# Substitutions in a minibinder against MntR

Target, the transcriptional regulator MntR from Alphaproteobacteria: MFKRNPKIDSKSYIHTRKAHESELAEDYVELIEDLINKEGEARIVDIANHLGISKATANQAISRLVKKGFLKSKPYRAIYLTKKGENTALHARQRHKIVYDFLLAIGIDRETAELDSEGIEHHVGNKTLEKFKNLTNKLKKKC

Starting binder, 65 residues: SRAERRRQREDYRRMIRPKEELVRVSRIALRFGTRDGFLDEDDREFIRYLIRKYAREVREYRAAQ

Structure prediction before any mutation:
């Protein structure tokens, strides 16, 4: 589930840059939720380590997500999700699961499916996701 | 930094690789489902659409380099 958040190259296409910014927010809220569930709190150092970025970079991203309403953070206190952040994490996990289950259903191994779903999920819309669910259900009935 | 520039190149590949993988797995699904009879014609046409769309996007991205 973890992946390094890409730094947007200045030479990237504009629509690609917008997609990366959305993926970045989703990646952060998912990681923060995981850390809270597993460790009881989300600390900046753990976020930075899991994402492979500096603490300064993680701090800047967290501050931006607080401004956008995904997170709340107080000095000397743990980071937690707002309702918006929780819904964003939920939506991202649902999308990931739909793609992951589809890849498994067509015979892709777990490790490859996990890696590929992380990338594919950001390039498919709701209509595609519905078709993935339908095809997965058909394939599961055979097994 | 040098590490950041390497990550930017990896991120570029990450943007293209998922679309290539989607084409590859879609072709597998088309063969698997057609051979075993799980896919109706609407399913097959949808998968062909995915293949055409993302293969085109990969080509267009590469051509813009």
């Amino acid at each position: 589930m973890f992946k390094r958040n890409p730094k947007i190259d200045s030479k990237s296409y504009i629509h690609t840059r917008k997609a990366h910014e959305s993926e970045l927010a989703e990646d952060y809220v998912e990681l923060i939720e995981d850390l809270i569930n597993k460790e009881g709190e989300a600390r900046i150092v753990d976020i930075a380590n899991h994402l492979g970025i500096s603490k300064a970079t993680a701090n800047q991203a967290i501050s931006r997500l607080v401004k956008k309403g995904f997170l709340k953070s107080k000095p000397y206190r743990a980071i937690y999700l707002t309702k918006k952040g929780e819904n964003t994490a939920l939506h991202a996990r649902q999308r990931h699961k739909i793609v992951y289950d589809f890849l498994l259903a067509i015979g892709i191994d777990r490790e490859t499916a996990e890696l590929d779903s992380e990338g594919i999920e950001h390039h498919v819309g709701n209509k595609t996701l519905e078709k993935f669910k339908n095809l997965t259900n058909k394939l599961k009935k055979k097994c | 930094s040098r590490a950041e520039r390497r990550r930017q190149r990896e991120d570029y590949r990450r943007m293209i690789r998922p679309k290539e993988e989607l084409v590859r797995v879609s072709r597998i699904a088309l063969r698997f489902g057609t051979r075993d009879g799980f896919l109706d014609e609407d399913d097959r046409e949808f998968i062909r659409y995915l293949i055409r769309k993302y293969a085109r996007e990969v080509r267009e991205y590469r051509a813009a380099q």

The binder's two helices lay against a largely helical site. On helix 1, P18, L22, V25 and A29 covered a patch including target L103, I106, I108 and I120. On helix 2, F46, I47 and L50 met target T128, K131, F132 and L135, while Y54 reached target H123. Acidic residues in and around the connecting loop paired with target K138 and K142.

All structures and binding effects here were computed rather than measured, and may be mistaken. Each trial was built on and compared with the parent, the best design up to that point.

## Trial 1: D36M

D36M gave a predicted gain and was carried forward. At the end of helix 1, D36 had formed a salt bridge with target K142, whereas methionine found no stable partner. The binder shifted, adding a backbone hydrogen bond between its R14 and target H123 and bringing its L22 against target V124. The benefit may have come from this repositioning.

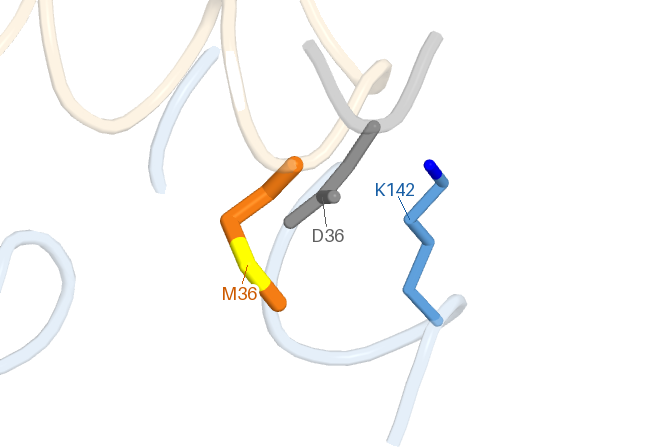
D36M beside target K142, with the old side chain in gray, the new one in orange and the target in blue. These views use one predicted model apiece and draw its polar contacts as dashes; some don't hold up in repeat predictions, and the text doesn't count them.

## Trial 2: E21H and Q65Y

With E21H and Q65Y, predicted affinity was much lower. E21 on helix 1 had rested against target D116 despite their like charges, while the terminal Q65 had no lasting contact. The variant could not be placed reliably. Location makes E21H the likelier cause, but neither substitution was tried alone.

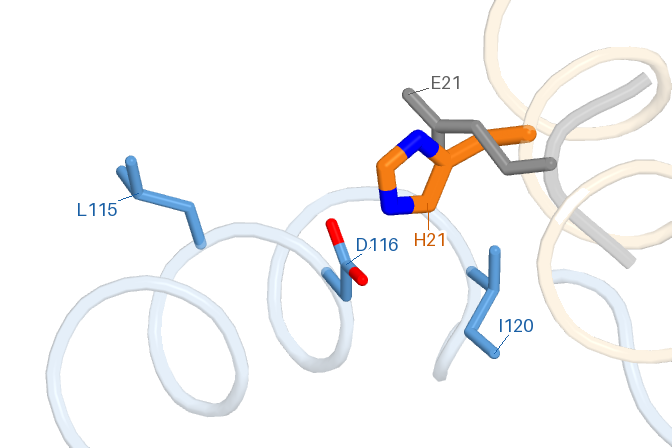
E21H with target L115, D116 and I120.

## Trial 3: Y54S

Y54S was predicted to impair binding. The helix 2 tyrosine had hydrogen-bonded to the backbone of target H123, and serine made no stable contact. Serine also carries a hydroxyl, but was probably too short to span the gap.

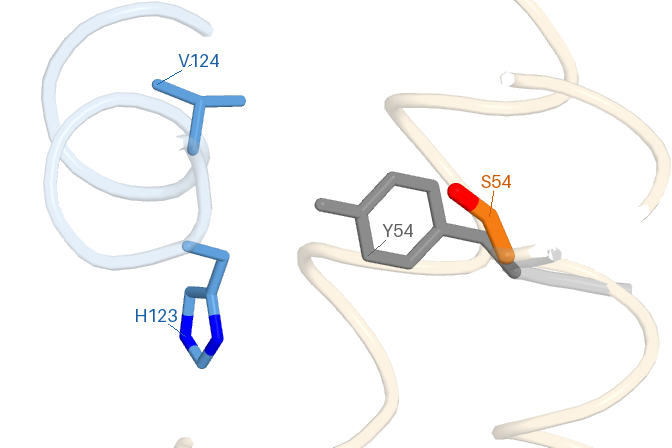
Y54S with target H123 and V124.

## Trial 4: R5A and Q8I

R5A with Q8I left predicted affinity essentially unchanged. Neither original residue, early in helix 1, had engaged the target consistently. Alanine stayed clear too, and isoleucine only grazed target Y13.

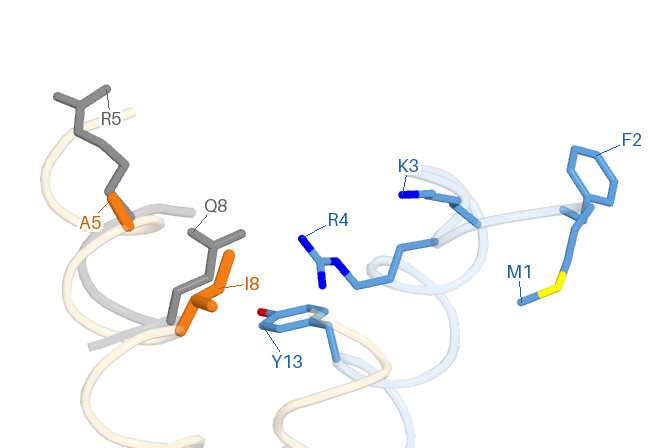
R5A and Q8I with target M1, F2, K3, R4 and Y13.

## Trial 5: V25A and L50T

V25A and L50T brought a large predicted loss. V25 on helix 1 had nestled among target L103, I106 and I108, and L50 on helix 2 against target T128 and F132. No dependable model of the complex emerged. Smaller side chains plausibly weakened hydrophobic packing on both helices, though each one's share is unknown.

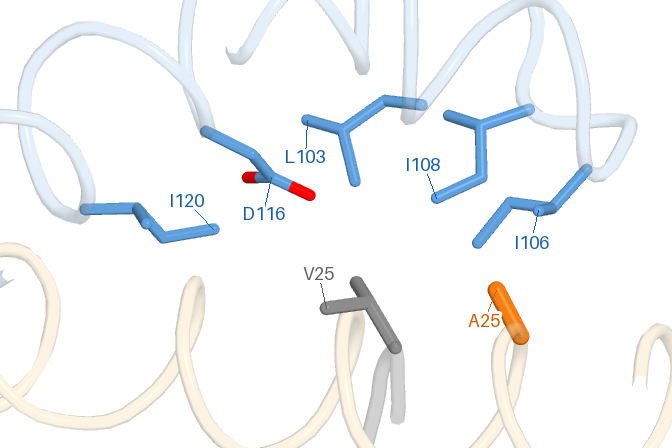
V25A with target L103, I106, I108, D116 and I120.

## Trial 6: A64L

A64L made no appreciable difference to predicted binding. Neither side chain at this position, late in helix 2, held a target contact. The binder moved, bringing its E21 against target I120 but losing the backbone hydrogen bond between its R14 and target H123, changes that may have offset each other.

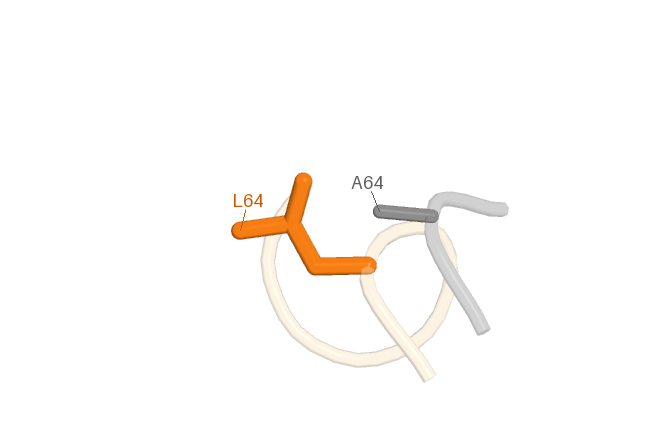
A64L, with the parent overlaid on the new pose and no target residue near enough to draw.

## Trial 7: R7W

The R7W variant was predicted to bind about as tightly as the parent. Neither arginine nor tryptophan at this helix 1 position settled against the target, so the large ring apparently added no useful packing.

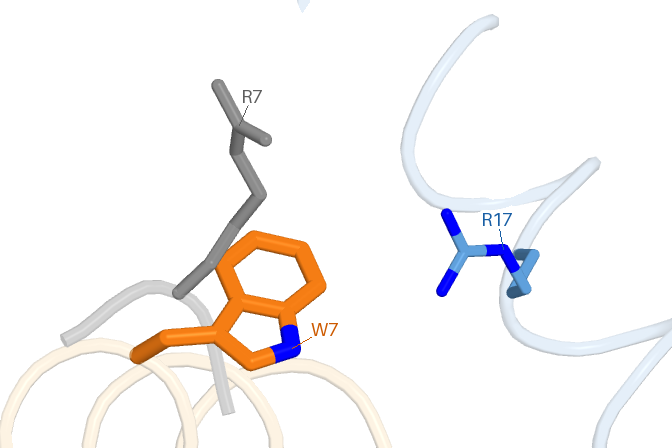
R7W near target R17, with the parent overlaid on the new pose.

## Trial 8: Q8M and L50M

Together, Q8M and L50M were predicted to impair binding severely. Binder position 8 lacked a stable partner before and after. L50 had touched target T128 and F132, but methionine kept only F132. Since position 8 had tolerated isoleucine, the likelier explanation is that flexible methionine fitted less well than branched leucine at position 50.

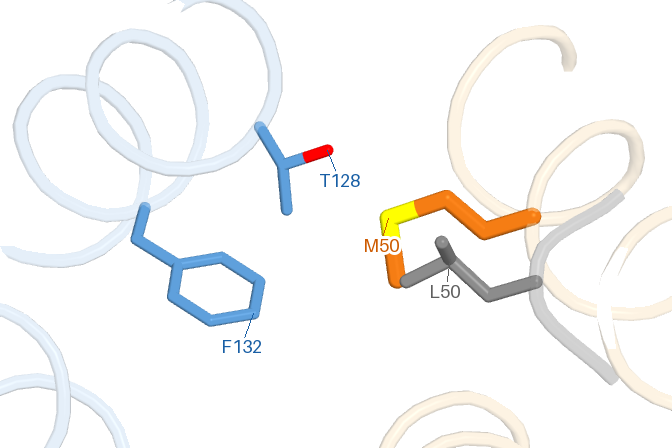
L50M with target T128 and F132.

## Trial 9: A29I and G37L

Predicted affinity was far lower with A29I and G37L. A29 on helix 1 had sat against target I106, while G37 in the loop had no persistent contact. The variant's placement was uncertain. Isoleucine may have crowded the interface, or leucine may have disfavored a turn that glycine allowed.

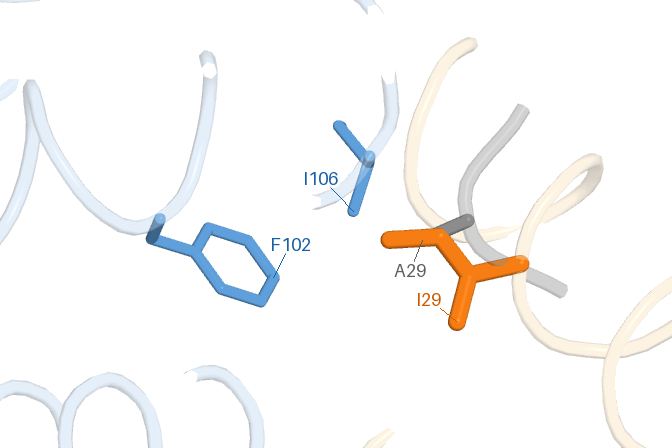
A29I with target F102 and I106.

## Trial 10: R14S

R14S produced a large predicted loss. Serine on helix 1 kept arginine's hydrogen bond and packing with target H20, along with the backbone hydrogen bond to target H123. However, the salt bridge and packing with target E23 disappeared and the binder shifted, suggesting that arginine's reach and positive charge mattered.

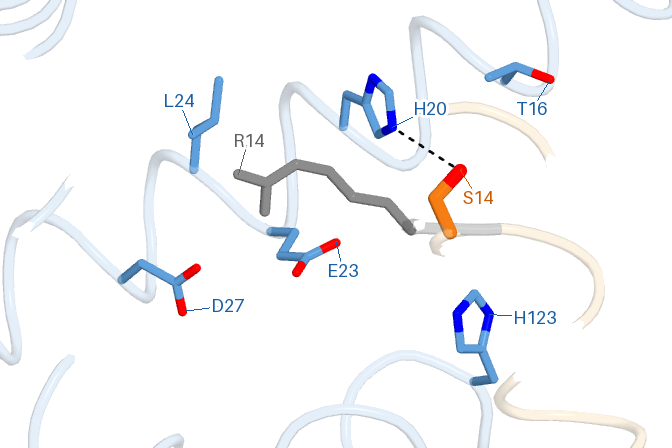
R14S with target T16, H20, E23, L24, D27 and H123.

## Trial 11: D43E and I47E

With D43E and I47E, the design was predicted to bind more weakly. On helix 2, E43 retained the salt bridge to target K138 but not the one to K131. I47 had packed against target L135, whereas E47 only skimmed target F102 and L135. Binder F46 gained contact with target F132, apparently too little to offset the lost ion pair, the charge placed beside hydrophobic residues, or both.

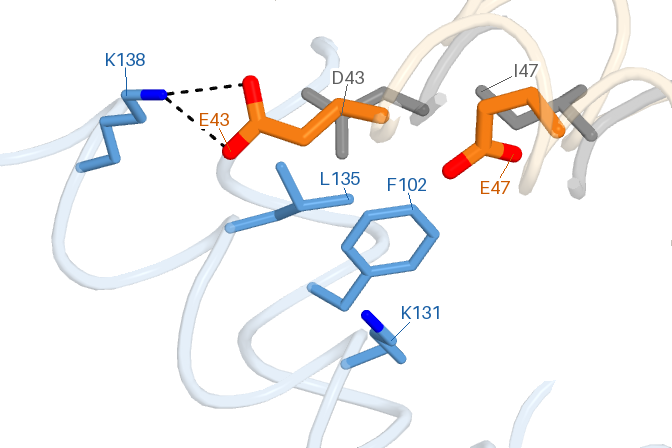
D43E and I47E with target F102, K131, L135 and K138.

## Trial 12: F32D and L50P

F32D and L50P lowered predicted affinity sharply. F32 on helix 1 had covered target L139, and L50 had met target T128 and F132. No reliable arrangement was found for the variant. Either substitution could have been responsible, since aspartate suits a nonpolar surface poorly and proline tends to break helices.

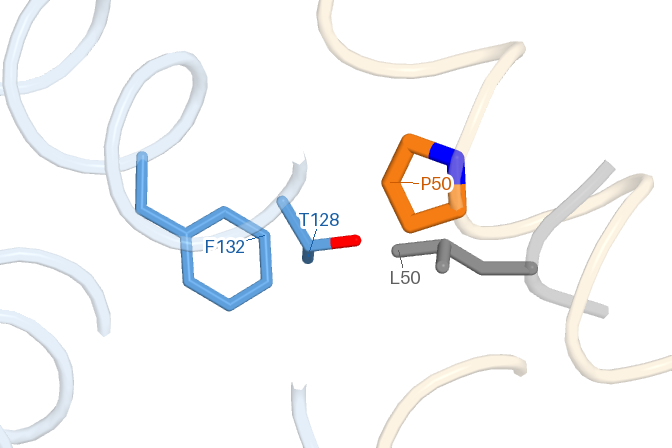
L50P with target T128 and F132.

## Trial 13: A64L and Q65L

A64L with Q65L was predicted to improve binding, and both joined D36M in the parent. Previously unengaged, position 64 now brushed target D9 and S12, while position 65 remained free. Binder Q8 and D11 gained packing with target Y13, D11 also hydrogen-bonding to it. Binder R14 lost its backbone hydrogen bond to target H123, and P18 its contact with target G119. A64L alone had been neutral, so Q65L apparently contributed, although no direct contact explains how.

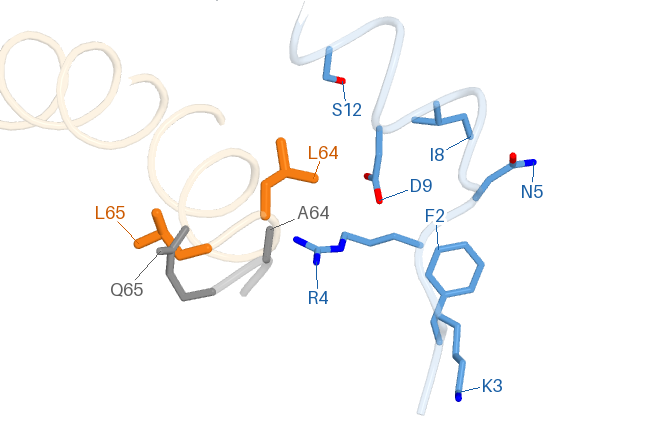
A64L and Q65L with target F2, K3, R4, N5, I8, D9 and S12.

## Trial 14: Q8I and F38A

Predicted affinity was higher with Q8I and F38A, and both were carried forward. Binder Q8 had leaned on target Y13, and isoleucine extended that packing to target P6 and I8. Nearby, binder R5 settled against target N5 and P6, and binder R9 hydrogen-bonded to the backbone of target R4. In the binder's loop, A38 kept contact with target L139 and K142 but lost C143.

Better packing on the target's N-terminal loop is a plausible reason. Still, neither substitution was isolated, and Q8I had brought no gain alongside R5A in an earlier parent.

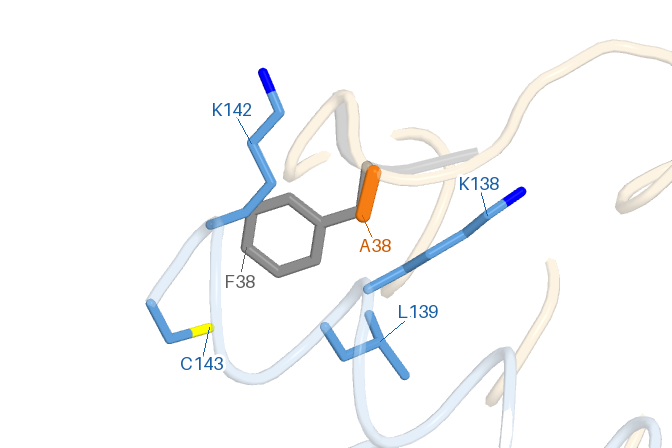
F38A with target K138, L139, K142 and C143.

## Trial 15: D11H

D11H resulted in a predicted loss. The helix 1 aspartate had made hydrogen bonds and packing contacts with target Y13 and H20. Histidine kept only the Y13 packing, and instead touched and hydrogen-bonded to target T16. Binder R5 also lost target N5 and P6, and binder I8 lost target P6, so the bulkier ring may have unsettled the neighboring interface.

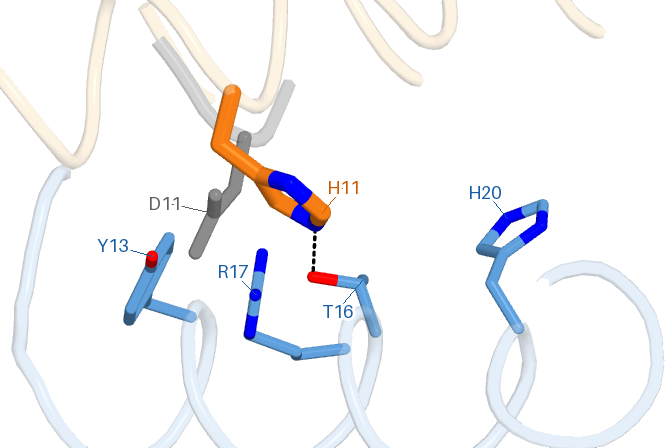
D11H with target Y13, T16, R17 and H20.

## Trial 16: A38D

Predicted binding held about level with A38D. Aspartate preserved alanine's contacts with target L139 and K142 and added a salt bridge to K142, while binder L39 also reached target L139. The cost of drawing charged groups away from water may have canceled the benefit.

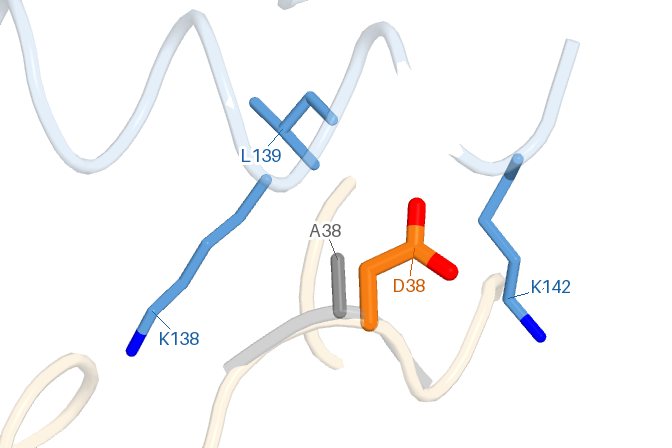
A38D with target K138, L139 and K142.

## Trial 17: Y61R and A63I

The variant with Y61R and A63I was predicted to bind more weakly. Late in helix 2, arginine traded tyrosine's light contact with target H15 and T16 for a hydrogen bond to target S12. Isoleucine lost alanine's faint contact with target R4 and K7. Binder P18 and V25 gained target G119 and I108, respectively, but binder R5 and I8 slipped off target P6, and R5 off target N5. As with D11H, that slippage may explain the loss.

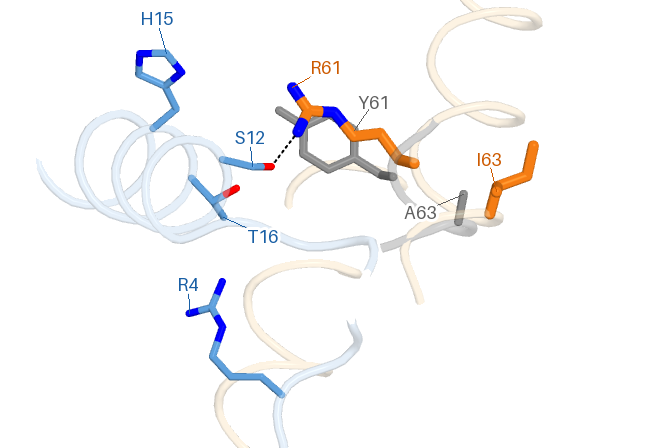
Y61R and A63I with target R4, S12, H15 and T16.

## Trial 18: R9Y and G33A

R9Y and G33A were predicted to be roughly neutral and were not kept. On helix 1, R9 had hydrogen-bonded to the backbone of target R4 and touched target P6, whereas tyrosine lay against target F2. Position 33 lost a marginal contact with target L139. Binder L39 gained target L135, K138 and L139 as binder A38 lost L139 and I47 lost L135, apparently an even exchange.

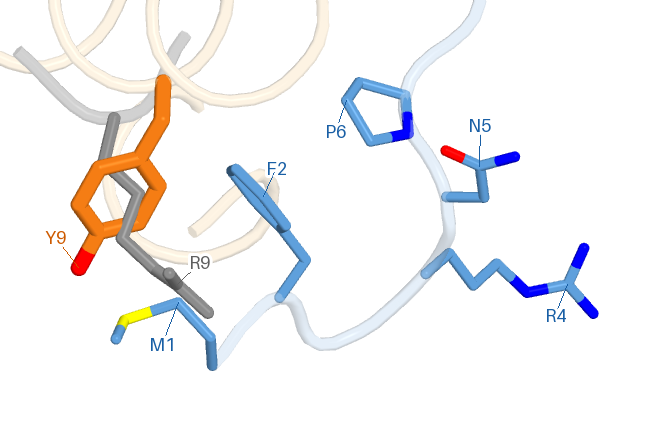
R9Y with target M1, F2, R4, N5 and P6.

## The final design

The best design came from trial 14. It carried Q8I, D36M, F38A, A64L and Q65L, and was predicted to bind much more tightly than the start, with a confidently modelled interface.

Final sequence: SRAERRRIREDYRRMIRPKEELVRVSRIALRFGTRMGALDEDDREFIRYLIRKYAREVREYRALL

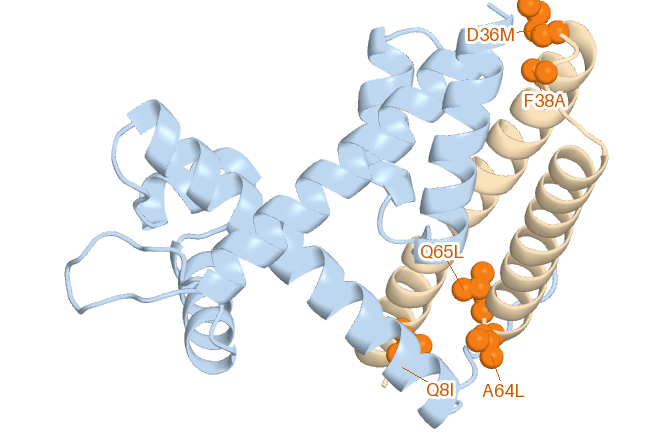
The final complex, with the target in pale blue, the binder in pale orange and side chains that differ from the start as orange spheres.

## What the predictions favor

The predictions favored a closely fitted hydrophobic core: binder V25, A29 and F32 against target F102, L103, I106 and L139, and binder I47 and L50 against target L135, T128 and F132. Every variant altering these positions lost predicted affinity, even with methionine at 50, though each carried a second substitution.

Around that core, the models preferred a long, positive arginine at binder position 14 near target H20 and E23, aspartate at 11 for target Y13 and H20, and tyrosine at 54 to reach the backbone of target H123. The best design also paired its D40 and D43 with target K138, D43 also with K131, and laid its R5, I8 and R9 along the target's N-terminal loop.

The predictions argued against shrinking, crowding or charging the core, putting proline in helix 2, or shortening positions 14 and 54. A salt bridge to target K142 appeared dispensable, and extra contacts did not reliably raise predicted affinity, particularly when existing ones were displaced.